The target was immunity protein 35 of a polymorphic toxin system from Streptosporangiales.

Target sequence, possibly a single domain: MRTSQSVKEQQRAYAQRLLTALREELALRDVPAVLVVAEDGRPALDVTDSRCRMRRVFVQLPFCWFYWGDQSDERVSFLKMPIAVDRIEQAAREGWHEGEQGELSIDLDKIVDAYRG

Starting nanobody, numbered sequentially along the chain: AVQLQASGGGFVQPGGSLRLSCAASGFTSSIIVMGWFRQAPGKEREFVSAINTRRGFTYYADSVKGRFTISRDNSKNTVYLQMNSLRAEDTATYYCAADAYSAYDIDDESAYDYWGQGTQVTVSS

Folding the sequences together gives this model.
Amino acid sequence: MRTSQSVKEQQRAYAQRLLTALREELALRDVPAVLVVAEDGRPALDVTDSRCRMRRVFVQLPFCWFYWGDQSDERVSFLKMPIAVDRIEQAAREGWHEGEQGELSIDLDKIVDAYRG
Amino acid sequence: AVQLQASGGGFVQPGGSLRLSCAASGFTSSIIVMGWFRQAPGKEREFVSAINTRRGFTYYADSVKGRFTISRDNSKNTVYLQMNSLRAEDTATYYCAADAYSAYDIDDESAYDYWGQGTQVTVSS
């Protein structure tokens, strides 16, 4: 555990501002979403799909993602916020994937290769 | 590979200012974070500041908050460290570093893949 408490606080503050902006946009589209803090202290947004199931949206700051699972279709870049909002709205209206939410494990070599390929 | 060239160090009186530069070359599109570390004689190298190259999020060690500002130019290949209100304890060799693949522990020197040559900052009366 090398990340200082101050850096973690700075990261959480950035994530919280991004999730607040996402919640405001989803509210305009009648997609239910609630700001929460996960058990590990991470800010998150609990988004409800068309079948009243919930997924917890987190922020990955280095790659600029919102994500709600471990699959490639369960993340979107927030560099273009309107695109991210549209994608999450669409996912919620179609309904989340069956089963419990997967935990993202970042394989940086695999992710870098995907962007190169 | 990425090559980093740090510059801008020098001698300055307490309360003075300096601006460090770090120019990146080579395969720079893979860089996610660029940052600054410093090492005073007989001490361990410590985190100073970092900037995310995609969105521009900035991070600071508590010891430099409010006095130092990290930024980058429009080309995204050069970062700067504006150091204001310098103190004797800021005397150190300052190293520029870049992290291509493991961006979570931005204040941990082991997370950085590429390192520049140091530039000396000396703050003395």

All structures and outcomes were computed rather than measured, with each edit's effect inferred from a predicted interface.

Trial 1 was Ala103 to Leu — predicted call: no real difference. In the binder's CDR3 loop, alanine had rested against target Pro62, whereas leucine lay against target Ile106. Binder Phe27 also lost its contact with target Arg116. Trading one nonpolar partner for another apparently gained little, and the starting design remained the running best.

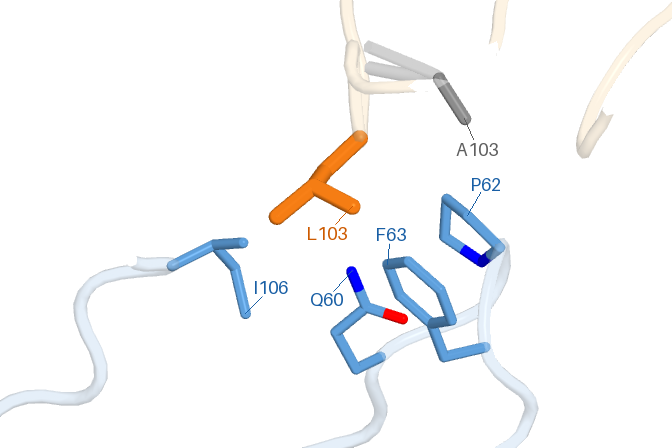
Ala103 to Leu near target Gln60, Pro62, Phe63 and Ile106, with the old side chain gray, the new one orange and target residues blue. Each close-up shows one of several predicted models, with close polar atoms joined by dashes; the text counts only contacts that most of the models share.

In trial 2, Phe27 to Trp was predicted to make a better binder than the running best, and it was carried forward. The CDR1 phenylalanine had leaned on target Arg116, but the larger tryptophan found no steady partner, and binder Asp107 stopped resting against target Thr3. These lost contacts did not explain the gain.

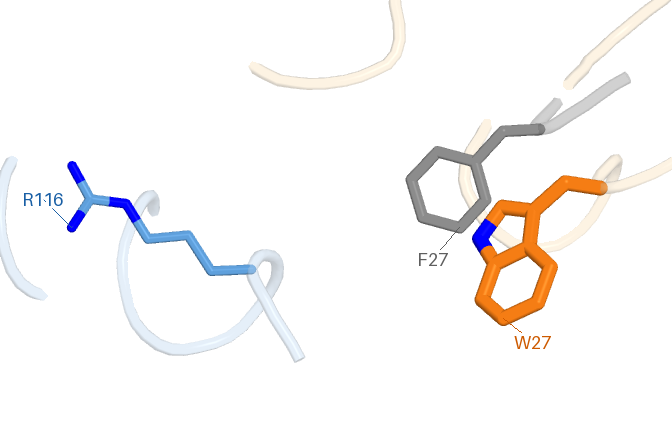
Phe27 to Trp, shown with target Arg116.

The Ser102 to Gly change in trial 3 seemed to help in the prediction, and it joined Trp27 in the running best. Serine had made no steady contact from CDR3, while glycine grazed target Gln60, Pro62, Phe63 and Ile106. Glycine lacks a side chain and permits unusual backbone angles, so it may have let the loop settle closer.

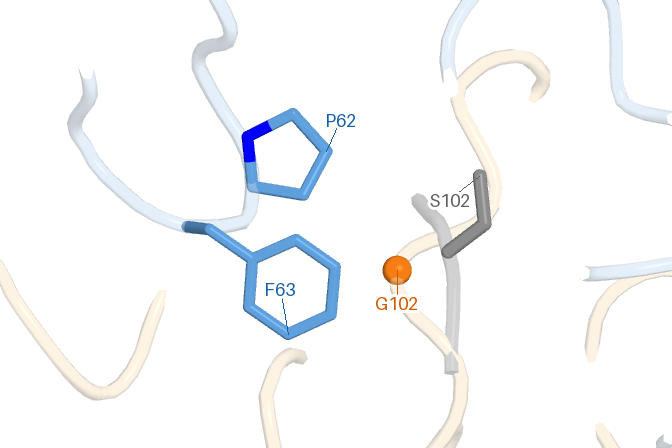
Ser102 to Gly near target Pro62 and Phe63, with the old binder laid onto the new pose.

Trial 4 was Arg54 to Pro — predicted call: worse. Arginine, in CDR2, had only brushed target Pro62, Cys64 and Leu79, and proline sat more firmly against the last two. A nonpolar ring would seem to suit those neighbours, so the contacts left the loss unexplained. The running best kept arginine.

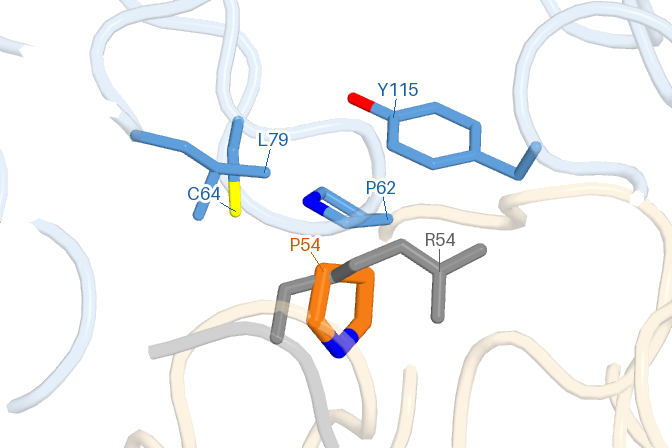
Arg54 to Pro, shown with target Pro62, Cys64, Leu79 and Tyr115.

Trial 5 combined Trp27 to Phe, Arg54 to Pro and Tyr101 to Arg, which were predicted to improve on the running best and were all carried forward. Position 27 still had no steady partner, and Pro54 lay against target Leu79. In CDR3, Tyr101 had rested on target Tyr115, whereas arginine only skimmed target Phe63.

Meanwhile, the binder's unedited Tyr104 gained a backbone hydrogen bond to target Asp107, contact with target Ile111 and a hydrogen bond to target Tyr115. Removing one tyrosine may have made room for the other, though no single edit could be given the credit.

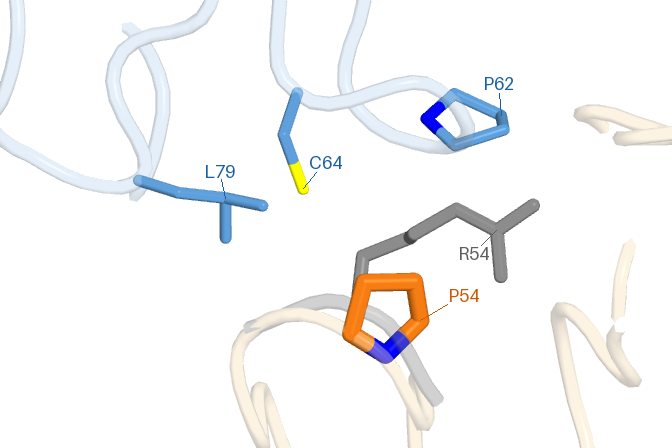
Arg54 to Pro beside target Pro62, Cys64 and Leu79.

In trial 6, the Phe57 to Arg, Thr58 to Ala and Gly102 to Thr changes seemed to hurt predicted binding badly and were dropped. In CDR2, Phe57 had nestled among target Tyr14, Leu18, Leu61 and Phe78, while the Thr58 backbone had hydrogen-bonded to that same Tyr14. The variant could not be placed reliably. A charge in this hydrophobic patch was one plausible cause and crowding at position 102 another.

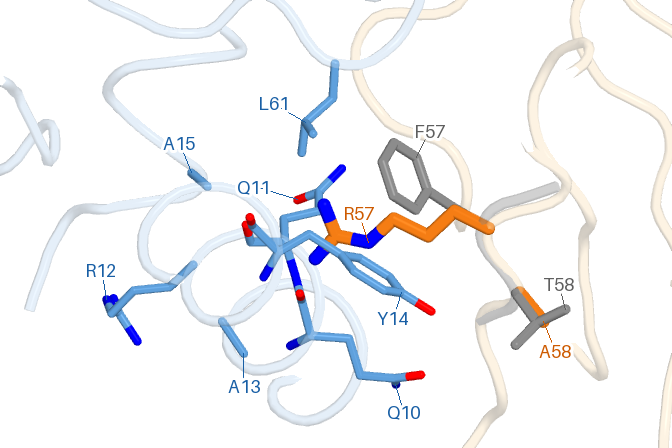
Phe57 to Arg and Thr58 to Ala near target Gln10, Gln11, Tyr14 and Leu61, with the variant laid onto the earlier pose.

Trial 7 was Tyr59 to Ile — predicted call: far worse. The CDR2 tyrosine had stretched across Gln10, Gln11 and Tyr14 on a target helix, and with isoleucine the binder had no dependable position. A shorter, branched side chain probably could not cover the helix as the broad ring had. Tyr59 stayed.

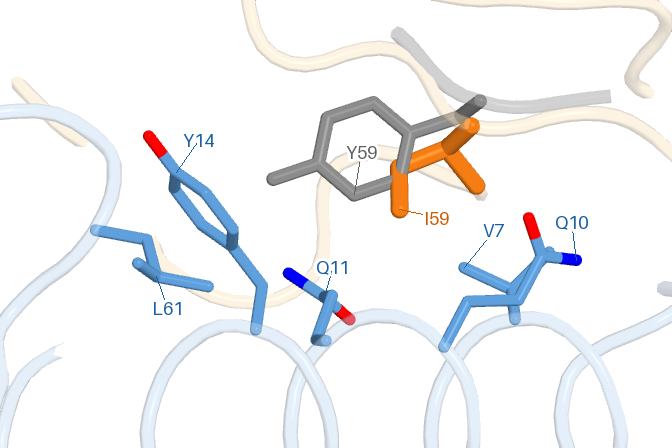
Tyr59 to Ile, shown with target Val7, Gln10, Gln11, Tyr14 and Leu61.

In trial 8, Gly102 to Ser, Tyr104 to Lys and Asp105 to Ser were predicted to leave a far poorer binder than the running best. Tyr104 had lain among target Gln11, Leu61, Pro62, Ile111 and Ala114. Binder Asp105 had formed a salt bridge with target Lys110, though close to the like charge of target Asp107. No trustworthy complex emerged, and the edits were discarded. Losing the aromatic ring was a likely contributor, but the trial also removed the salt bridge and undid the helpful glycine.

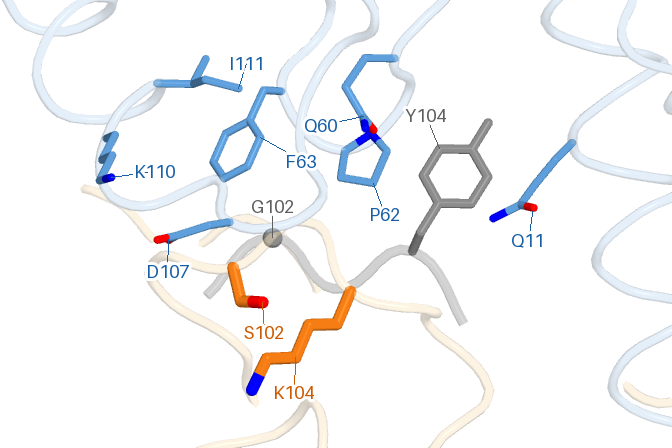
Tyr104 to Lys and Gly102 to Ser near target Gln11, Pro62, Phe63, Asp107, Lys110 and Ile111.

The Ala100 to Asp change in trial 9 seemed to do next to nothing in the prediction. Neither residue made steady contact with the target from this part of CDR3, so the added charge presumably had little to attract or repel. The running best was unchanged.

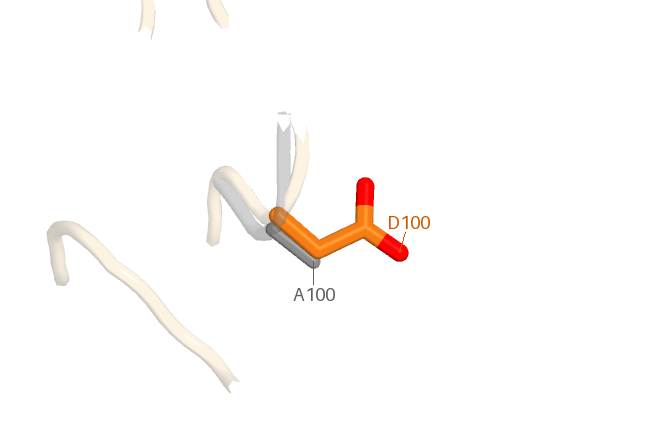
Ala100 to Asp, with no target residue close enough to be drawn.

Trial 10 was Arg101 to Gln, Gly102 to Ala and Ile106 to Val — predicted call: far worse. Position 101 lost its light touch on target Phe63, and Ala102 now pressed against that ring. Binder Ile106 had sat against target Val7, but the shorter valine only grazed target Val7 and Gln11. Tyr104 also lost the contacts it had gained in trial 5. Together the edits may have shifted CDR3 out of place, and none was kept.

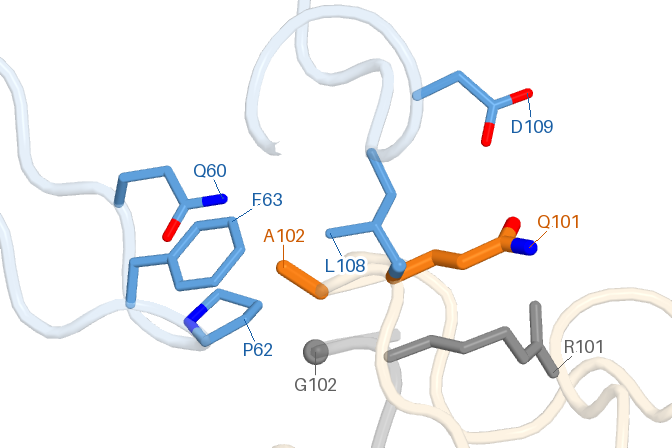
Gly102 to Ala and Arg101 to Gln near target Gln60, Pro62, Phe63, Leu108 and Asp109.

Against the running best, Asn52 to Gly in trial 11 was predicted to weaken the binder greatly. The CDR2 asparagine had hydrogen-bonded to the backbone of target Pro62, and without it the binder's placement became uncertain. Glycine has no side-chain amide to supply that bond and may also have loosened the loop. Asn52 was retained.

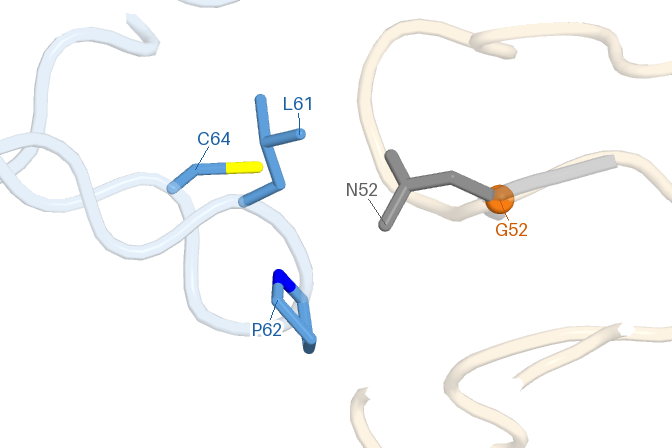
Asn52 to Gly near target Leu61, Pro62 and Cys64, with the variant laid onto the earlier pose.

The Pro54 to Arg change in trial 12 seemed to make little predicted difference, so proline stayed. Its contact with target Leu79 gave way to glancing contacts with target Pro62, Phe63, Cys64 and Leu79, and Tyr104 lost its backbone hydrogen bond to target Asp107. Read alongside trial 4, this suggested that proline had no clear advantage of its own and that its effect depended on the surrounding sequence.

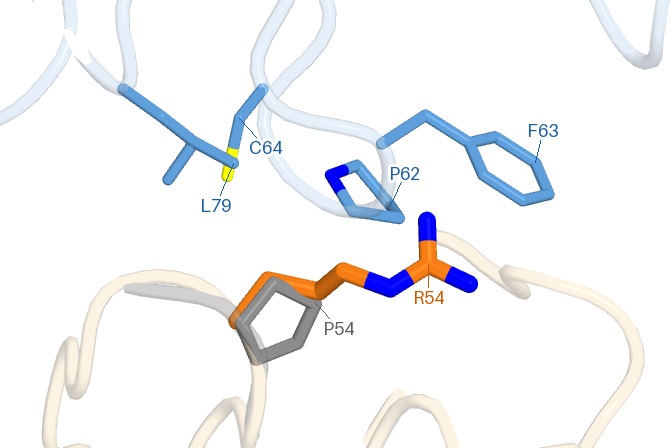
Pro54 to Arg beside target Pro62, Phe63, Cys64 and Leu79.

Trial 13 was Tyr59 to Asn, Arg101 to Met and Asp107 to Gly — predicted call: far worse. Binder Asp107 had rested against target Thr3 and Val7 and hydrogen-bonded to the backbone of target Ser4, while Arg101 had made only slight contact. The variant had no reliable placement and was set aside. Given trial 7, taking the Tyr59 ring off the target helix might have been enough, but the effects were not separated.

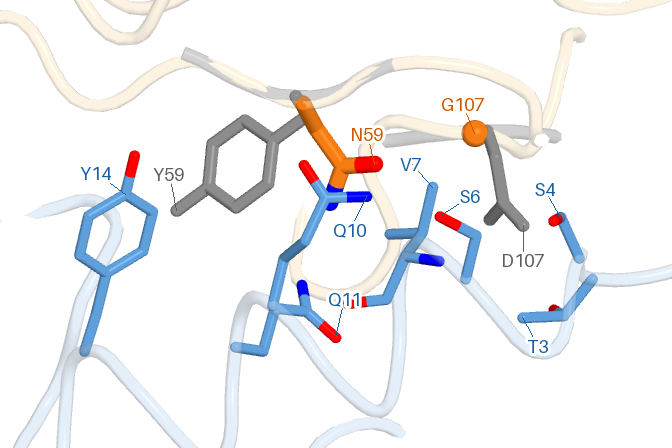
Tyr59 to Asn and Asp107 to Gly near target Thr3, Ser4, Val7, Gln10, Gln11 and Tyr14, with the variant laid onto the earlier pose.

In trial 14, Ser29 to Phe, Asn52 to Gly and Pro54 to Arg were predicted to leave the binder much poorer than the running best, which stood. Ser29, in CDR1, had lacked a steady partner, and the new complex was too uncertain to read. The missing bond from Asn52 to target Pro62 was the likeliest cause, since that edit had been very costly alone, whereas arginine at 54 had been tolerated.

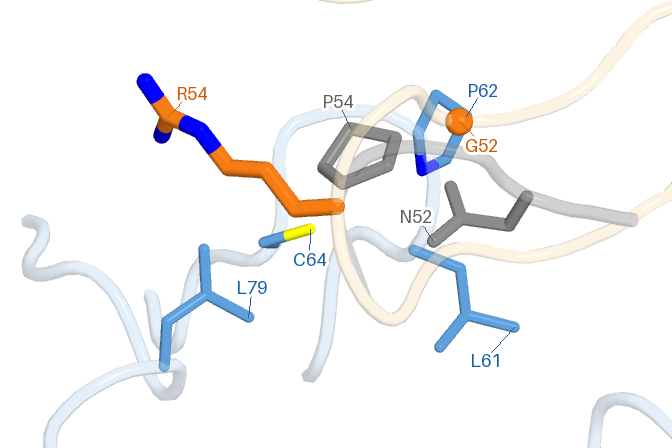
Pro54 to Arg and Asn52 to Gly, shown with target Leu61, Pro62, Cys64 and Leu79.

The Phe57 to Val change in trial 15 seemed to hurt severely in the prediction and was not kept. Phenylalanine had spanned target Tyr14, Leu18, Leu61 and Phe78, while the valine variant found no convincing position. Valine is also hydrophobic, so this patch probably needed the reach and flat face of the ring as well.

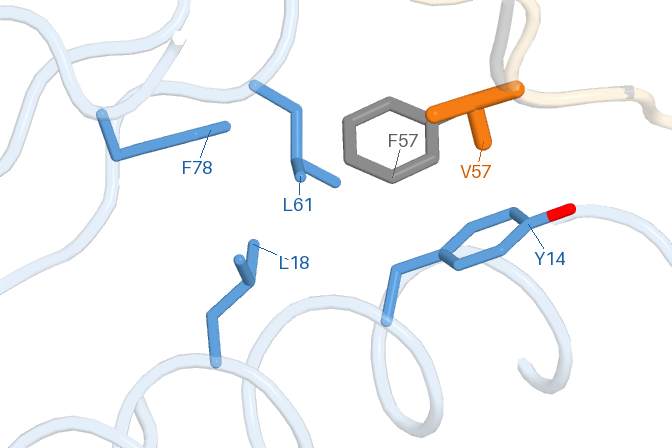
Phe57 to Val near target Tyr14, Leu18, Leu61 and Phe78, with the variant laid onto the earlier pose.

Trial 16 was Asp108 to Tyr — predicted call: about the same. In the running best this CDR3 aspartate had no steady partner, whereas tyrosine lay against target Thr3 and hydrogen-bonded to it. Contacts so near a chain end, which is often mobile, may have been worth little. Asp108 remained.

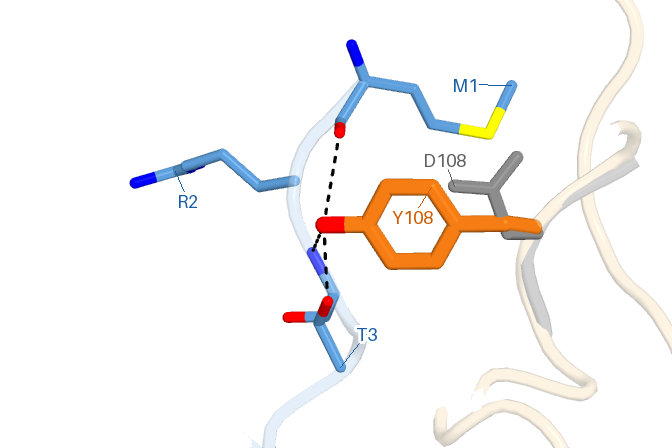
Asp108 to Tyr beside target Met1, Arg2 and Thr3.

In trial 17, Phe57 to Leu, Tyr59 to Val and Asp107 to Leu were predicted to give a far weaker binder than the running best. The edits removed both rings around target Tyr14, along with the binder side chain that had bonded to the backbone of target Ser4. The variant could not be positioned with confidence and was dropped. This agreed with the single edits at 57 and 59 but left the importance of binder Asp107 unresolved.

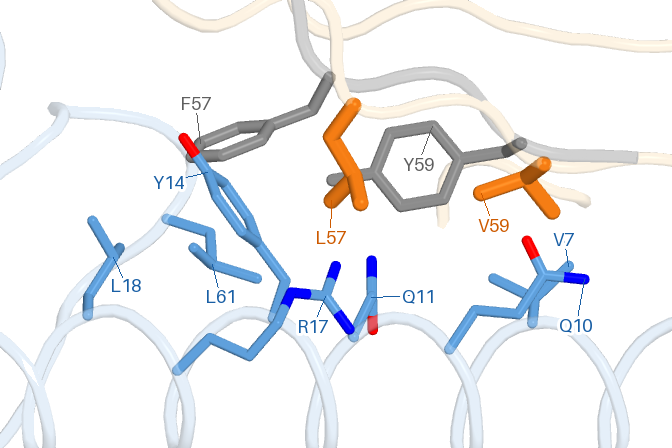
Tyr59 to Val and Phe57 to Leu near target Gln10, Gln11, Tyr14, Leu18 and Leu61.

The Gly102 to Pro change in trial 18 seemed to hurt predicted binding greatly, so glycine stayed. Where glycine had only skimmed the surface, proline pressed on target Pro62, Phe63 and Tyr115. Binder Arg101 gained contact with target Val112 but came near the like charge of target Arg116. Binder Ile32 and Asn52 lost their hold on target Pro62, and Tyr104 lost its backbone bond to target Asp107. The rigid residue apparently gained local contacts at the expense of more useful ones elsewhere.

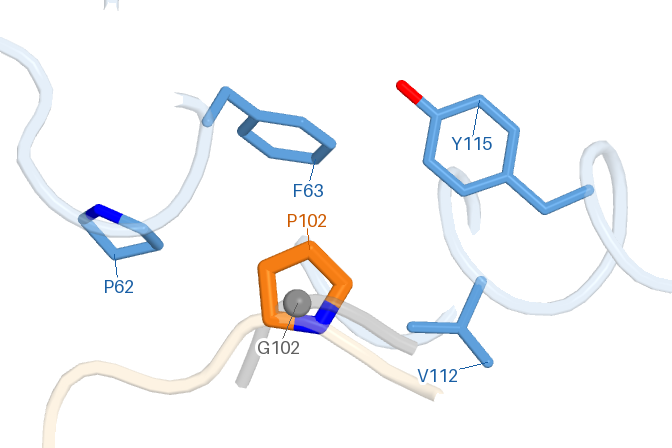
Gly102 to Pro, shown with target Pro62, Phe63, Val112 and Tyr115.

The best design overall came from trial 5 and differed from the start by Arg54 to Pro, Tyr101 to Arg and Ser102 to Gly. It was predicted to be far better than the start, with moderate confidence in its modelled interface.

Final sequence: AVQLQASGGGFVQPGGSLRLSCAASGFTSSIIVMGWFRQAPGKEREFVSAINTPRGFTYYADSVKGRFTISRDNSKNTVYLQMNSLRAEDTATYYCAADARGAYDIDDESAYDYWGQGTQVTVSS

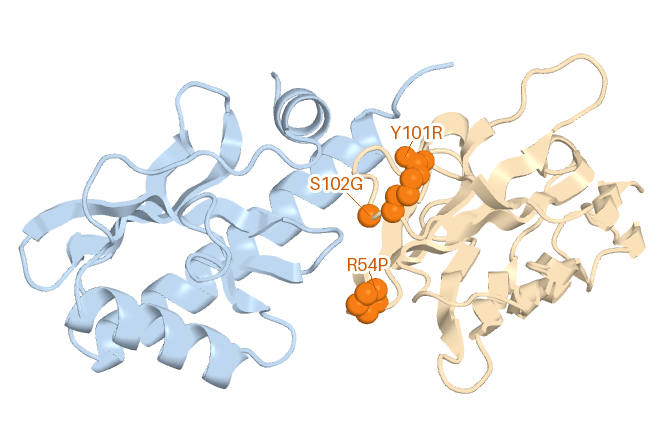
The whole final complex, with the target pale blue, the binder pale orange and the side chains that differ from the start as orange spheres.

Against this target, the predictions favored aromatic rings at binder positions 57 and 59: phenylalanine in the patch formed by target Tyr14, Leu18, Leu61 and Phe78, and tyrosine along target Gln10, Gln11 and Tyr14. They also favored asparagine at 52, to bond with the backbone of target Pro62, and glycine at 102, where CDR3 passed close to the surface. Single edits supported each of these preferences.

The favored design also had Tyr104 seated by target Ile111 and Tyr115, an acidic Asp105 paired with target Lys110, and the binder's nonpolar Ile106 and hydrogen-bonding Asp107 near target Val7, though these were changed only in combinations. Positions 100, 103 and 108 tolerated the substitutions tried, and the preference at 54 depended on context. The predictions argued against aliphatic replacements for the CDR2 rings, removing the Asn52 side chain, stiffening position 102 with proline, and judging an edit by its new contacts without checking what it displaced.